# Antibody Fv designs against a DUF7673 domain-containing protein

The target was a DUF7673 domain-containing protein from Methylococcaceae.

Target sequence: MAAYDPADTHEEDRNQAVNEFLHRLNAFDAERQSALEAGVPALGRLAKIAGGDTGQASKVRRFLLGLYNGPRFPFVLTELRGLDKQLFEDCMSVLRLDARATIKEVHQYFTNGSDLFEKWAKLESKR

Starting Fv, numbered sequentially along each chain: VH: EVQLVESGGGLVKPGGSLKLSCAASGFSVRYYWMSWVRQTPEKRLEWVAMIKSYGDNTYYPDSVKGRFTISRDNAKNTLYLQMSSLRSEDTAMYYCARIDYFGQFDYWGQGTLVTVSA VL: DIQMTQSPASQSASLGESVTITCLASQTILVILAWYQQKPGKSPQLLIYATSVLADGVPSRFSGSGSGTKFSFKISSLQAEDFVSYYCQQHFSSFTTFGGGTKLEIK

In silico complex, binder last:
Amino acid sequence: MAAYDPADTHEEDRNQAVNEFLHRLNAFDAERQSALEAGVPALGRLAKIAGGDTGQASKVRRFLLGLYNGPRFPFVLTELRGLDKQLFEDCMSVLRLDARATIKEVHQYFTNGSDLFEKWAKLESKR
Amino acid sequence: EVQLVESGGGLVKPGGSLKLSCAASGFSVRYYWMSWVRQTPEKRLEWVAMIKSYGDNTYYPDSVKGRFTISRDNAKNTLYLQMSSLRSEDTAMYYCARIDYFGQFDYWGQGTLVTVSA
Amino acid sequence: DIQMTQSPASQSASLGESVTITCLASQTILVILAWYQQKPGKSPQLLIYATSVLADGVPSRFSGSGSGTKFSFKISSLQAEDFVSYYCQQHFSSFTTFGGGTKLEIK
Repeated sequence: MAAYDPADTHEEDRNQAVNEFLHRLNAFDAERQSALEAGVPALGRLAKIAGGDTGQASKVRRFLLGLYNGPRFPFVLTELRGLDKQLFEDCMSVLRLDARATIKEVHQYFTNGSDLFEKWAKLESKR
Repeated sequence: EVQLVESGGGLVKPGGSLKLSCAASGFSVRYYWMSWVRQTPEKRLEWVAMIKSYGDNTYYPDSVKGRFTISRDNAKNTLYLQMSSLRSEDTAMYYCARIDYFGQFDYWGQGTLVTVSA
Repeated sequence: DIQMTQSPASQSASLGESVTITCLASQTILVILAWYQQKPGKSPQLLIYATSVLADGVPSRFSGSGSGTKFSFKISSLQAEDFVSYYCQQHFSSFTTFGGGTKLEIK
């Protein structure tokens, strides 16, 4: 029997196998898709803010650093109380992306993500 | 301010070679993924090369793989595209582009024209 | 390779109207799609990335939406300078590809 084998090196067969795998996971499909649809743009907006000098920017950097490396950057959850509504909702979307879709580490959505997050860490160490 | 300035385009015969340069200012090419993108006479945009930050990991579409080589000189803050075995379908405006930290092309140069004809 | 099918290839509209441009991906790109504007004789300029995030300095009349394989780009309240060309780009895979472009022309 010519069973499907995901190790086959034919590019078209691998693409078909990925699509069929995603289809078979449809029990989680709606939650994962919703998390991706909201979370990736939210992460982009948070990263844009994280480069700034405001108290909001600092809170966003610390939130993202906590996802990146919790032991090095413990995040005080009550800091979320001080975020503007849109930034809070973006943080929730990113948290949902990280916890419920679990496709990549938060920094791996970025080119040079480790360097970017370490730059944010340096900004936070200065206060 | 971020600027990218391409040079080295010109007229070349099929089978020939050409090396493009992209002088960068306002940032260091070492720390960014960089790319070459071409626009054909039919106005179609085609990615032709990418180089990751820090290392020399490079990527090419099948249409140019083995013929084009992207490289950079961090000391000169300059990106290069070495083209060889040129074909008429390689005729295009060649742009140097910076890849931002989310994967999009956030800055483009003005372009340099490469014409491949007999 | 992920193919991007952009439609329409050209579109006529009047000042103050709204237009929508569509890109279809041959397979899911999640939400990893960008939109570019290109004025005649100039290089492309980034407008939108990650489907819906406006690049710095881009007016709020530009917006993007979609997920999976179908994506839309909308310009509300068209200005004279908006009658130029637009391209989508998937940056989901390292083998990034562009849509065929849309030329927006004034009626």

All structures and binding outcomes here were predicted from models of the antibody with its target, and none was measured.

## CDR-H3 and the surrounding loops

The first design combined heavy-chain F to N at position 102, in CDR-H3, with light-chain Y to R at position 49, in the framework. The starting Fv, which served as the baseline, could not be placed reliably on the target, so neither old residue had known contacts. The pair was predicted to destabilize the complex. Placement stayed uncertain, and the cost of exchanging two aromatic rings for polar groups could not be split between them.

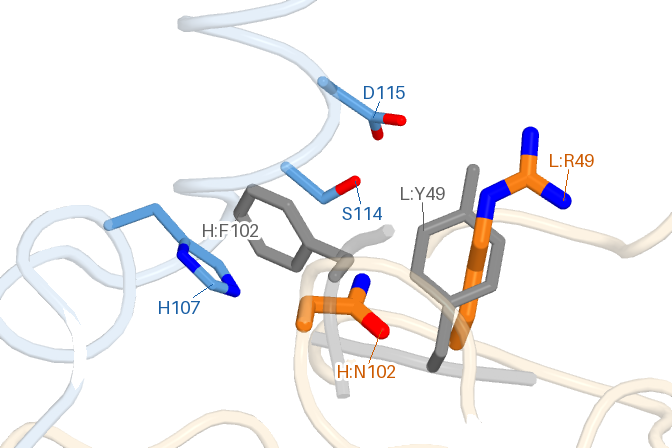
Heavy-chain F to N at 102 and light-chain Y to R at 49 near target H107, S114 and D115, with the old binder overlaid on the new pose (old side chains gray, new orange, target blue). Dashes in these pictures mark polar contacts in a single prediction; the text follows the consensus of the predictions, so the two can differ.

Heavy-chain F to K at position 102 was then tried alone, and it was predicted to destabilize the complex. No dependable binding mode emerged, but the result suggested that a flexible, charged chain was a poor replacement for the ring.

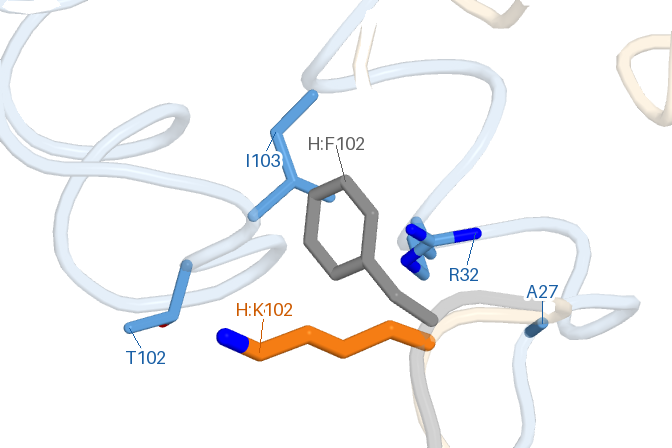
Heavy-chain F to K at 102, overlaid near target A27, R32, T102 and I103.

Heavy-chain F to Y at position 102 kept the ring and added a hydroxyl. This too was predicted to destabilize the complex. The orientation remained unsettled, though one possibility was that the site tolerated polar groups poorly.

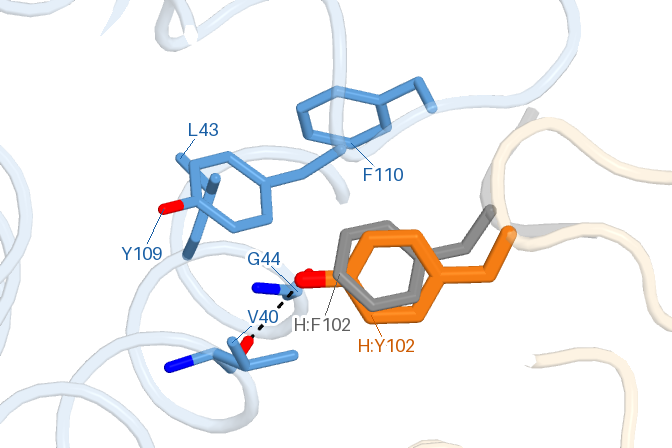
Heavy-chain F to Y at 102, overlaid near target V40, L43, G44, Y109 and F110.

Another design paired heavy-chain S to Q at position 53, in CDR-H2, with heavy-chain F to T at position 102. The models predicted that it would destabilize the complex. It yielded no trustworthy contacts, and either substitution could have been responsible.

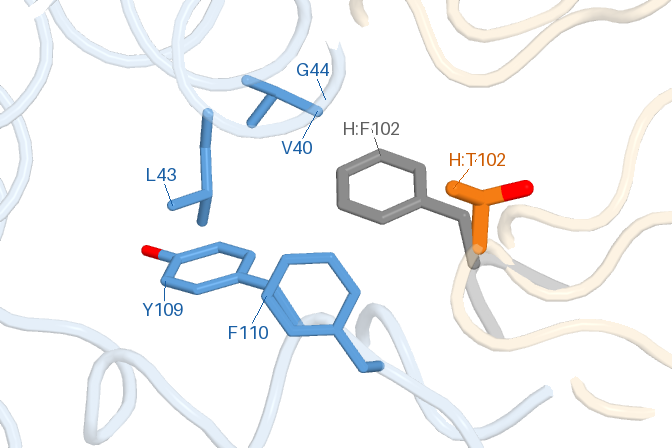
Heavy-chain F to T at 102 beside target V40, L43, G44, Y109 and F110.

Three heavy-chain loops changed together: Y to Q at position 31 in CDR-H1, S to H at position 53, and I to Q at position 99 in CDR-H3. The set was predicted to destabilize the complex, with no reliable structure to show why.

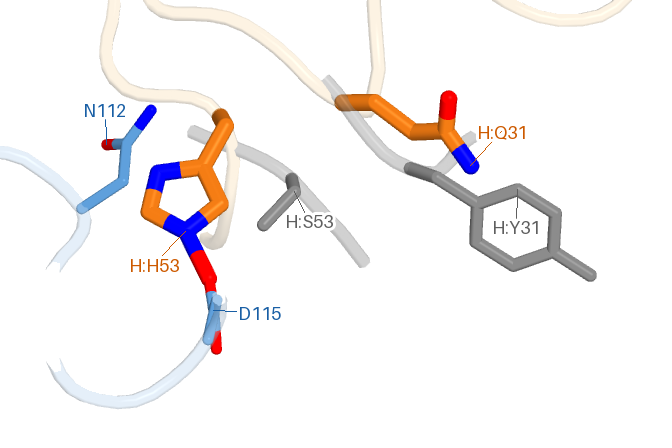
Heavy-chain S to H at 53 and Y to Q at 31 beside target N112 and D115.

Heavy-chain Y to W at position 101, in CDR-H3, came with light-chain L to Y at position 30, in CDR-L1, and light-chain A to Q at position 55, in CDR-L2. Together they were predicted to destabilize the complex. All three added bulk, but the docking was too uncertain to establish crowding.

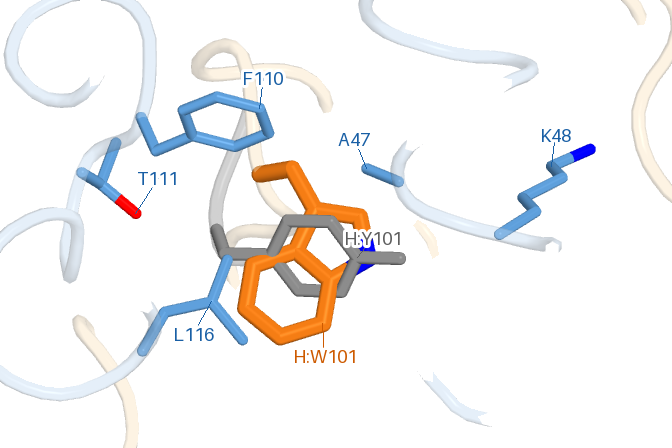
Heavy-chain Y to W at 101 beside target A47, K48, F110, T111 and L116.

Heavy-chain G to S at position 103 gave a CDR-H3 glycine a side chain. It was predicted to destabilize the complex. The binding mode was again unresolved; the loop may have needed glycine's backbone freedom.

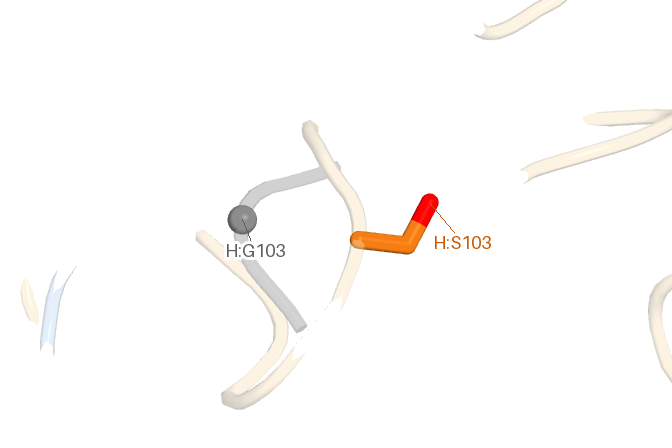
Heavy-chain G to S at 103 in overlay, with no target residue close enough to draw.

## The heavy-chain side of the interface

The baseline was still the starting Fv when heavy-chain Y to K at position 54 replaced a CDR-H2 residue of unknown contacts. This substitution was predicted to stabilize the complex and became the baseline. The Fv could now be placed on the target, yet K54 made no persistent contact, so no direct interaction explained the gain.

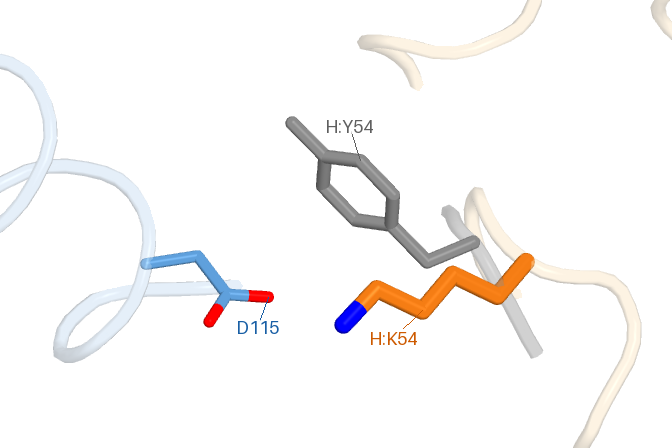
Heavy-chain Y to K at 54, overlaid near target D115.

Heavy-chain Y to L at position 101 altered a residue that lay against target L116 and hydrogen-bonded through its backbone to target T111. The change was predicted to stabilize the complex and was carried forward.

L101 kept the backbone-to-backbone bond with T111 and nestled against target G44, A47, K48 and F110. Around it, heavy-chain F102 reached target Y109, and the backbone of heavy-chain G103 replaced that of D100 in bonding to T111. Heavy-chain D100 took over the salt bridge to target K48 from light-chain D56. A compact, branched side chain probably fitted this recess better than a broad ring.

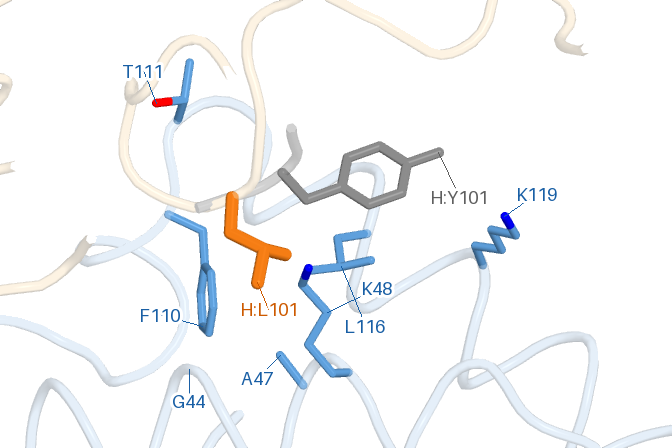
Heavy-chain Y to L at 101 among target G44, A47, K48, F110, T111 and L116.

Heavy-chain W to H at position 33 shrank a CDR-H1 ring that rested on target T111 and N112 and hydrogen-bonded to N112. It was predicted to destabilize the complex, so the baseline kept W33. Histidine packed on T111 and bonded to its backbone but lost N112. Heavy-chain D100 and L101 also let go of target K48, whose salt bridge returned to light-chain D56. In this background, the new bond apparently did not repay those losses.

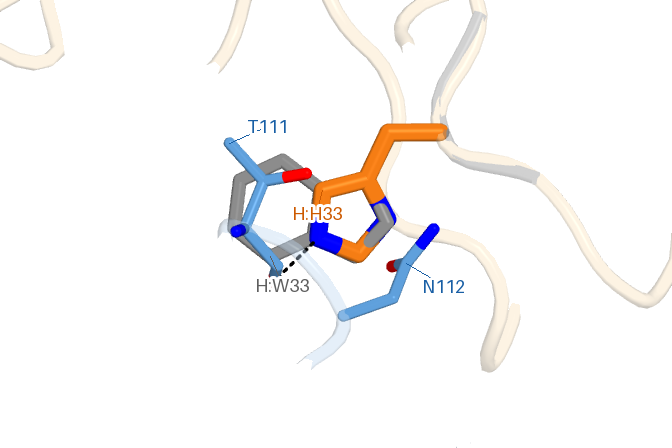
Heavy-chain W to H at 33, overlaid near target T111 and N112.

Heavy-chain L to R at position 101 was combined with heavy-chain F to A at position 102. L101 had occupied the recess beside target A47 and K48, while F102 had covered target V40, G44, Y109 and F110. This design was predicted to destabilize the complex severely, and the Fv no longer had a reliable placement. Arginine may have been repelled by K48, and alanine would have left a hydrophobic patch uncovered, but their effects could not be separated.

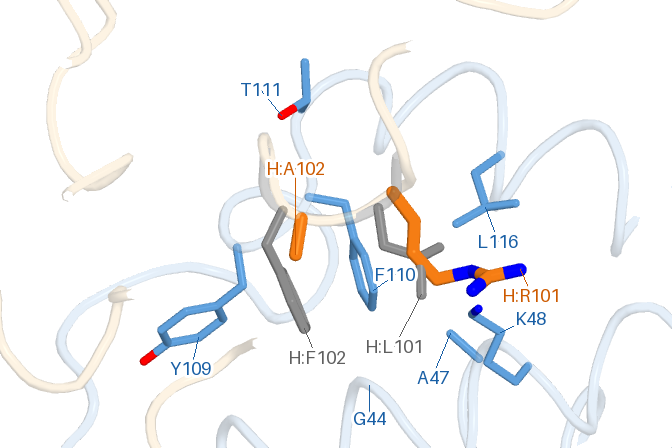
Heavy-chain L to R at 101 and F to A at 102, overlaid near target G44, A47, K48, Y109 and F110.

## CDR-L2 and the neighbouring heavy-chain loops

Heavy-chain D to Q at position 100 accompanied light-chain Y to W at position 49 and light-chain V to Q at position 53, in CDR-L2. D100 had formed the salt bridge with target K48, Y49 had grazed target G44 and K48, and V53 had leaned on target P41. The combination was predicted to leave the stability of the complex about unchanged and was not kept.

Q100 only brushed target T111, and heavy-chain L101 lost contact with K48. However, W49 packed against G44 and K48, Q53 retained P41 while hydrogen-bonding to target R45, and light-chain D56 picked up the salt bridge. Gains and losses plausibly cancelled.

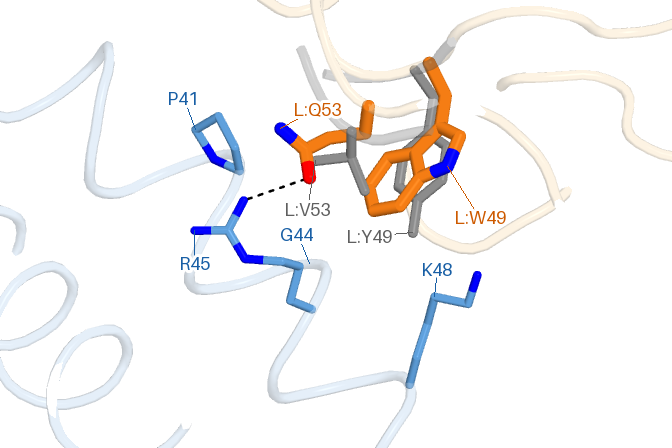
Light-chain Y to W at 49 and V to Q at 53 beside target P41, G44, R45 and K48.

The next design made heavy-chain Y to L at position 31, heavy-chain F to I at position 102, and light-chain S to D at position 52. Y31 and S52 had only skimmed target N112 and P41 respectively, whereas F102 sat on the patch around target Y109. The three were predicted to destabilize the complex greatly, leaving no credible binding mode. Loss of the F102 ring was the likeliest cause, given the earlier substitutions there, although this design did not isolate it.

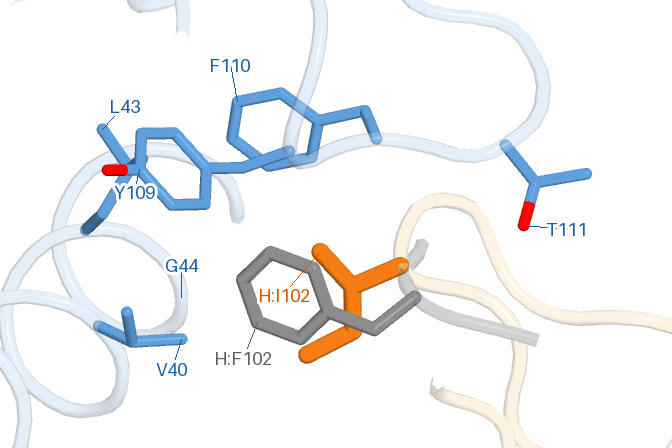
Heavy-chain F to I at 102, overlaid near target V40, L43, G44, Y109 and F110.

Heavy-chain I to T at position 99 changed a residue in marginal contact with target T111. It was predicted to destabilize the complex. Threonine had no lasting target contact, and so small a loss explained little. Isoleucine may have supported CDR-H3 from within the antibody.

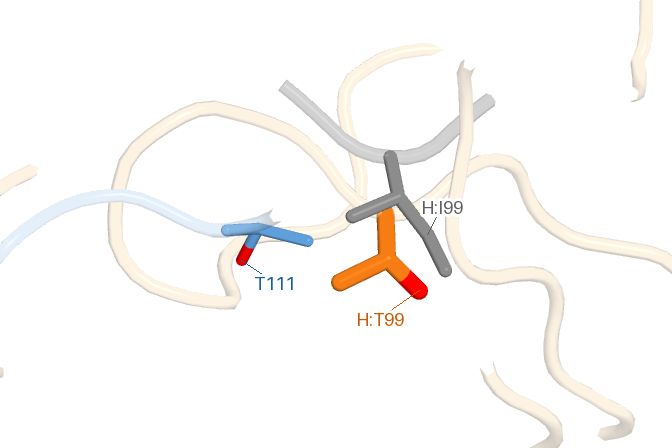
Heavy-chain I to T at 99 beside target T111.

Light-chain A to V at position 50 enlarged a CDR-L2 residue that just reached target V40 and P41. The prediction was that it would destabilize the complex, and the baseline stood. Valine packed on both residues, but the Fv shifted and heavy-chain G103 lost its backbone bond to target T111. The extra bulk seemed to improve a local contact at the expense of the overall fit.

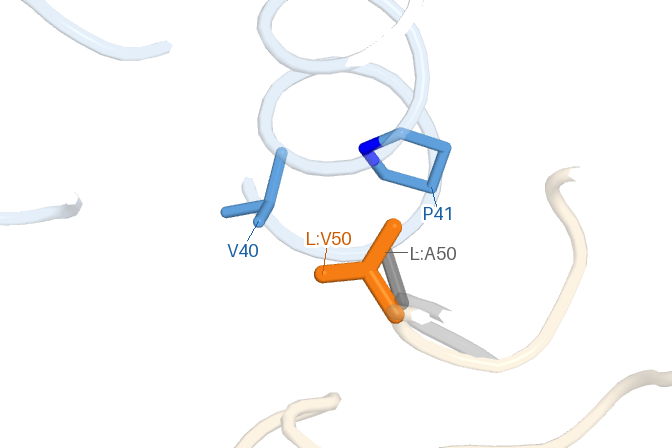
Light-chain A to V at 50 beside target V40 and P41.

## CDR-L1, CDR-L3 and the heavy-chain rim

Heavy-chain S to T at position 28 and heavy-chain Q to E at position 104 were joined by light-chain V to P at position 31, in CDR-L1. Only V31 had touched the target consistently, at E37 and V40. This design was predicted to stabilize the complex strongly, and all three substitutions entered the baseline.

P31 packed on target L36 and V40, its light-chain neighbour L30 gained target K104 and Y109, and light-chain A50 settled onto V40. Heavy-chain T28 and E104 made no steady contacts. Proline may have held CDR-L1 in a shape suited to this largely hydrophobic surface, but indirect help from the other two could not be excluded.

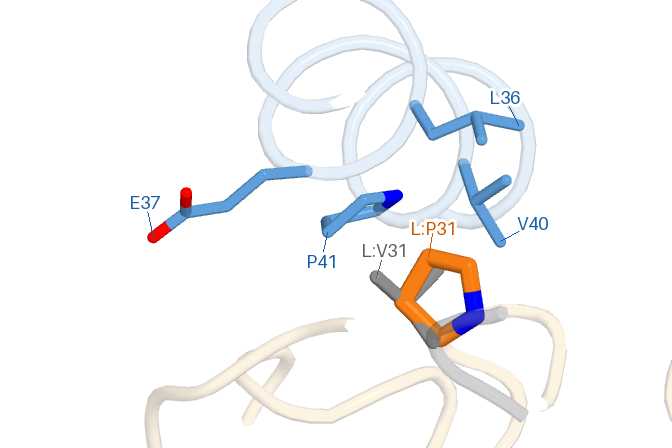
Light-chain V to P at 31 beside target L36, E37, V40 and P41.

Heavy-chain W to H at position 33 returned, paired with light-chain S to M at position 93, in CDR-L3. In this baseline W33 lay on target T111 and N112 without a hydrogen bond, and S93 had no regular partner. The pair was predicted to stabilize the complex, and both were kept.

M93 reached target P6, V18 and F21, a nonpolar cluster suited to its long, flexible side chain. H33 bonded to the T111 backbone and this time stayed against N112. Heavy-chain K54 gained a salt bridge with target D115, although heavy-chain D62 came close to the like-charged target E11. Methionine was a plausible source of the gain, since H33 alone had been unfavorable earlier, but the changed background left the credit uncertain.

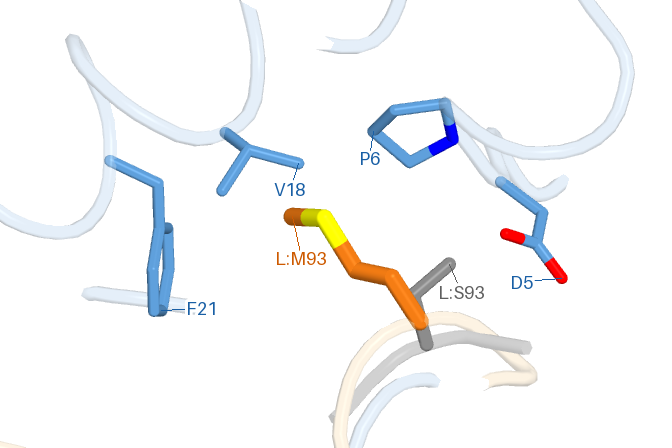
Light-chain S to M at 93, overlaid near target D5, P6, V18 and F21.

## The interface as a whole

That design was the best overall, with a confidently modelled interface, and was predicted to stabilize the complex greatly relative to the starting Fv.

Final sequence: VH: EVQLVESGGGLVKPGGSLKLSCAASGFTVRYYHMSWVRQTPEKRLEWVAMIKSKGDNTYYPDSVKGRFTISRDNAKNTLYLQMSSLRSEDTAMYYCARIDLFGEFDYWGQGTLVTVSA VL: DIQMTQSPASQSASLGESVTITCLASQTILPILAWYQQKPGKSPQLLIYATSVLADGVPSRFSGSGSGTKFSFKISSLQAEDFVSYYCQQHFMSFTTFGGGTKLEIK

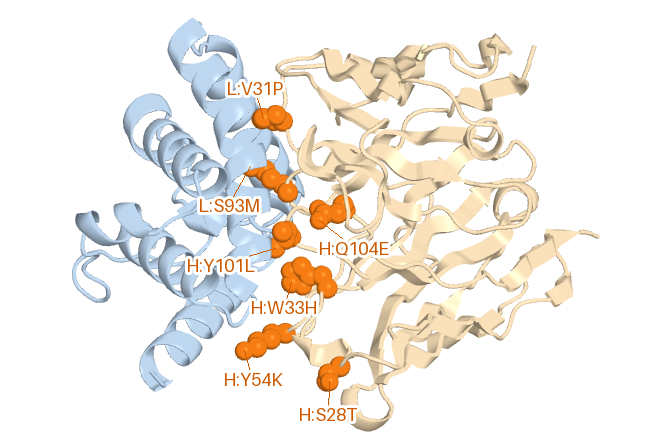
The whole final complex, with the target pale blue, the binder pale orange and side chains that differ from the start as orange spheres.

The predictions favored a hydrophobic CDR-H3 tip: a compact leucine at heavy-chain 101 against target A47, K48 and F110, and phenylalanine at 102 over target G44, Y109 and F110. The loop's backbone bonded to target T111, heavy-chain D100 paired with target K48, and I99 and G103 were best left alone.

On the light chain, the models favored nonpolar side chains, with L30 and P31 near target L36 and F92 and M93 on target V18 and F21. At the modelled rim, heavy-chain K52, K54 and K65 met the acidic target residues D5, D8, D115 and E11, while a ring at heavy-chain 33 covered target T111 and N112.

The predictions argued against replacing heavy-chain F102, even with tyrosine, against adding bulk at light-chain 50, and against giving up contact with target N112 or K48 without compensation.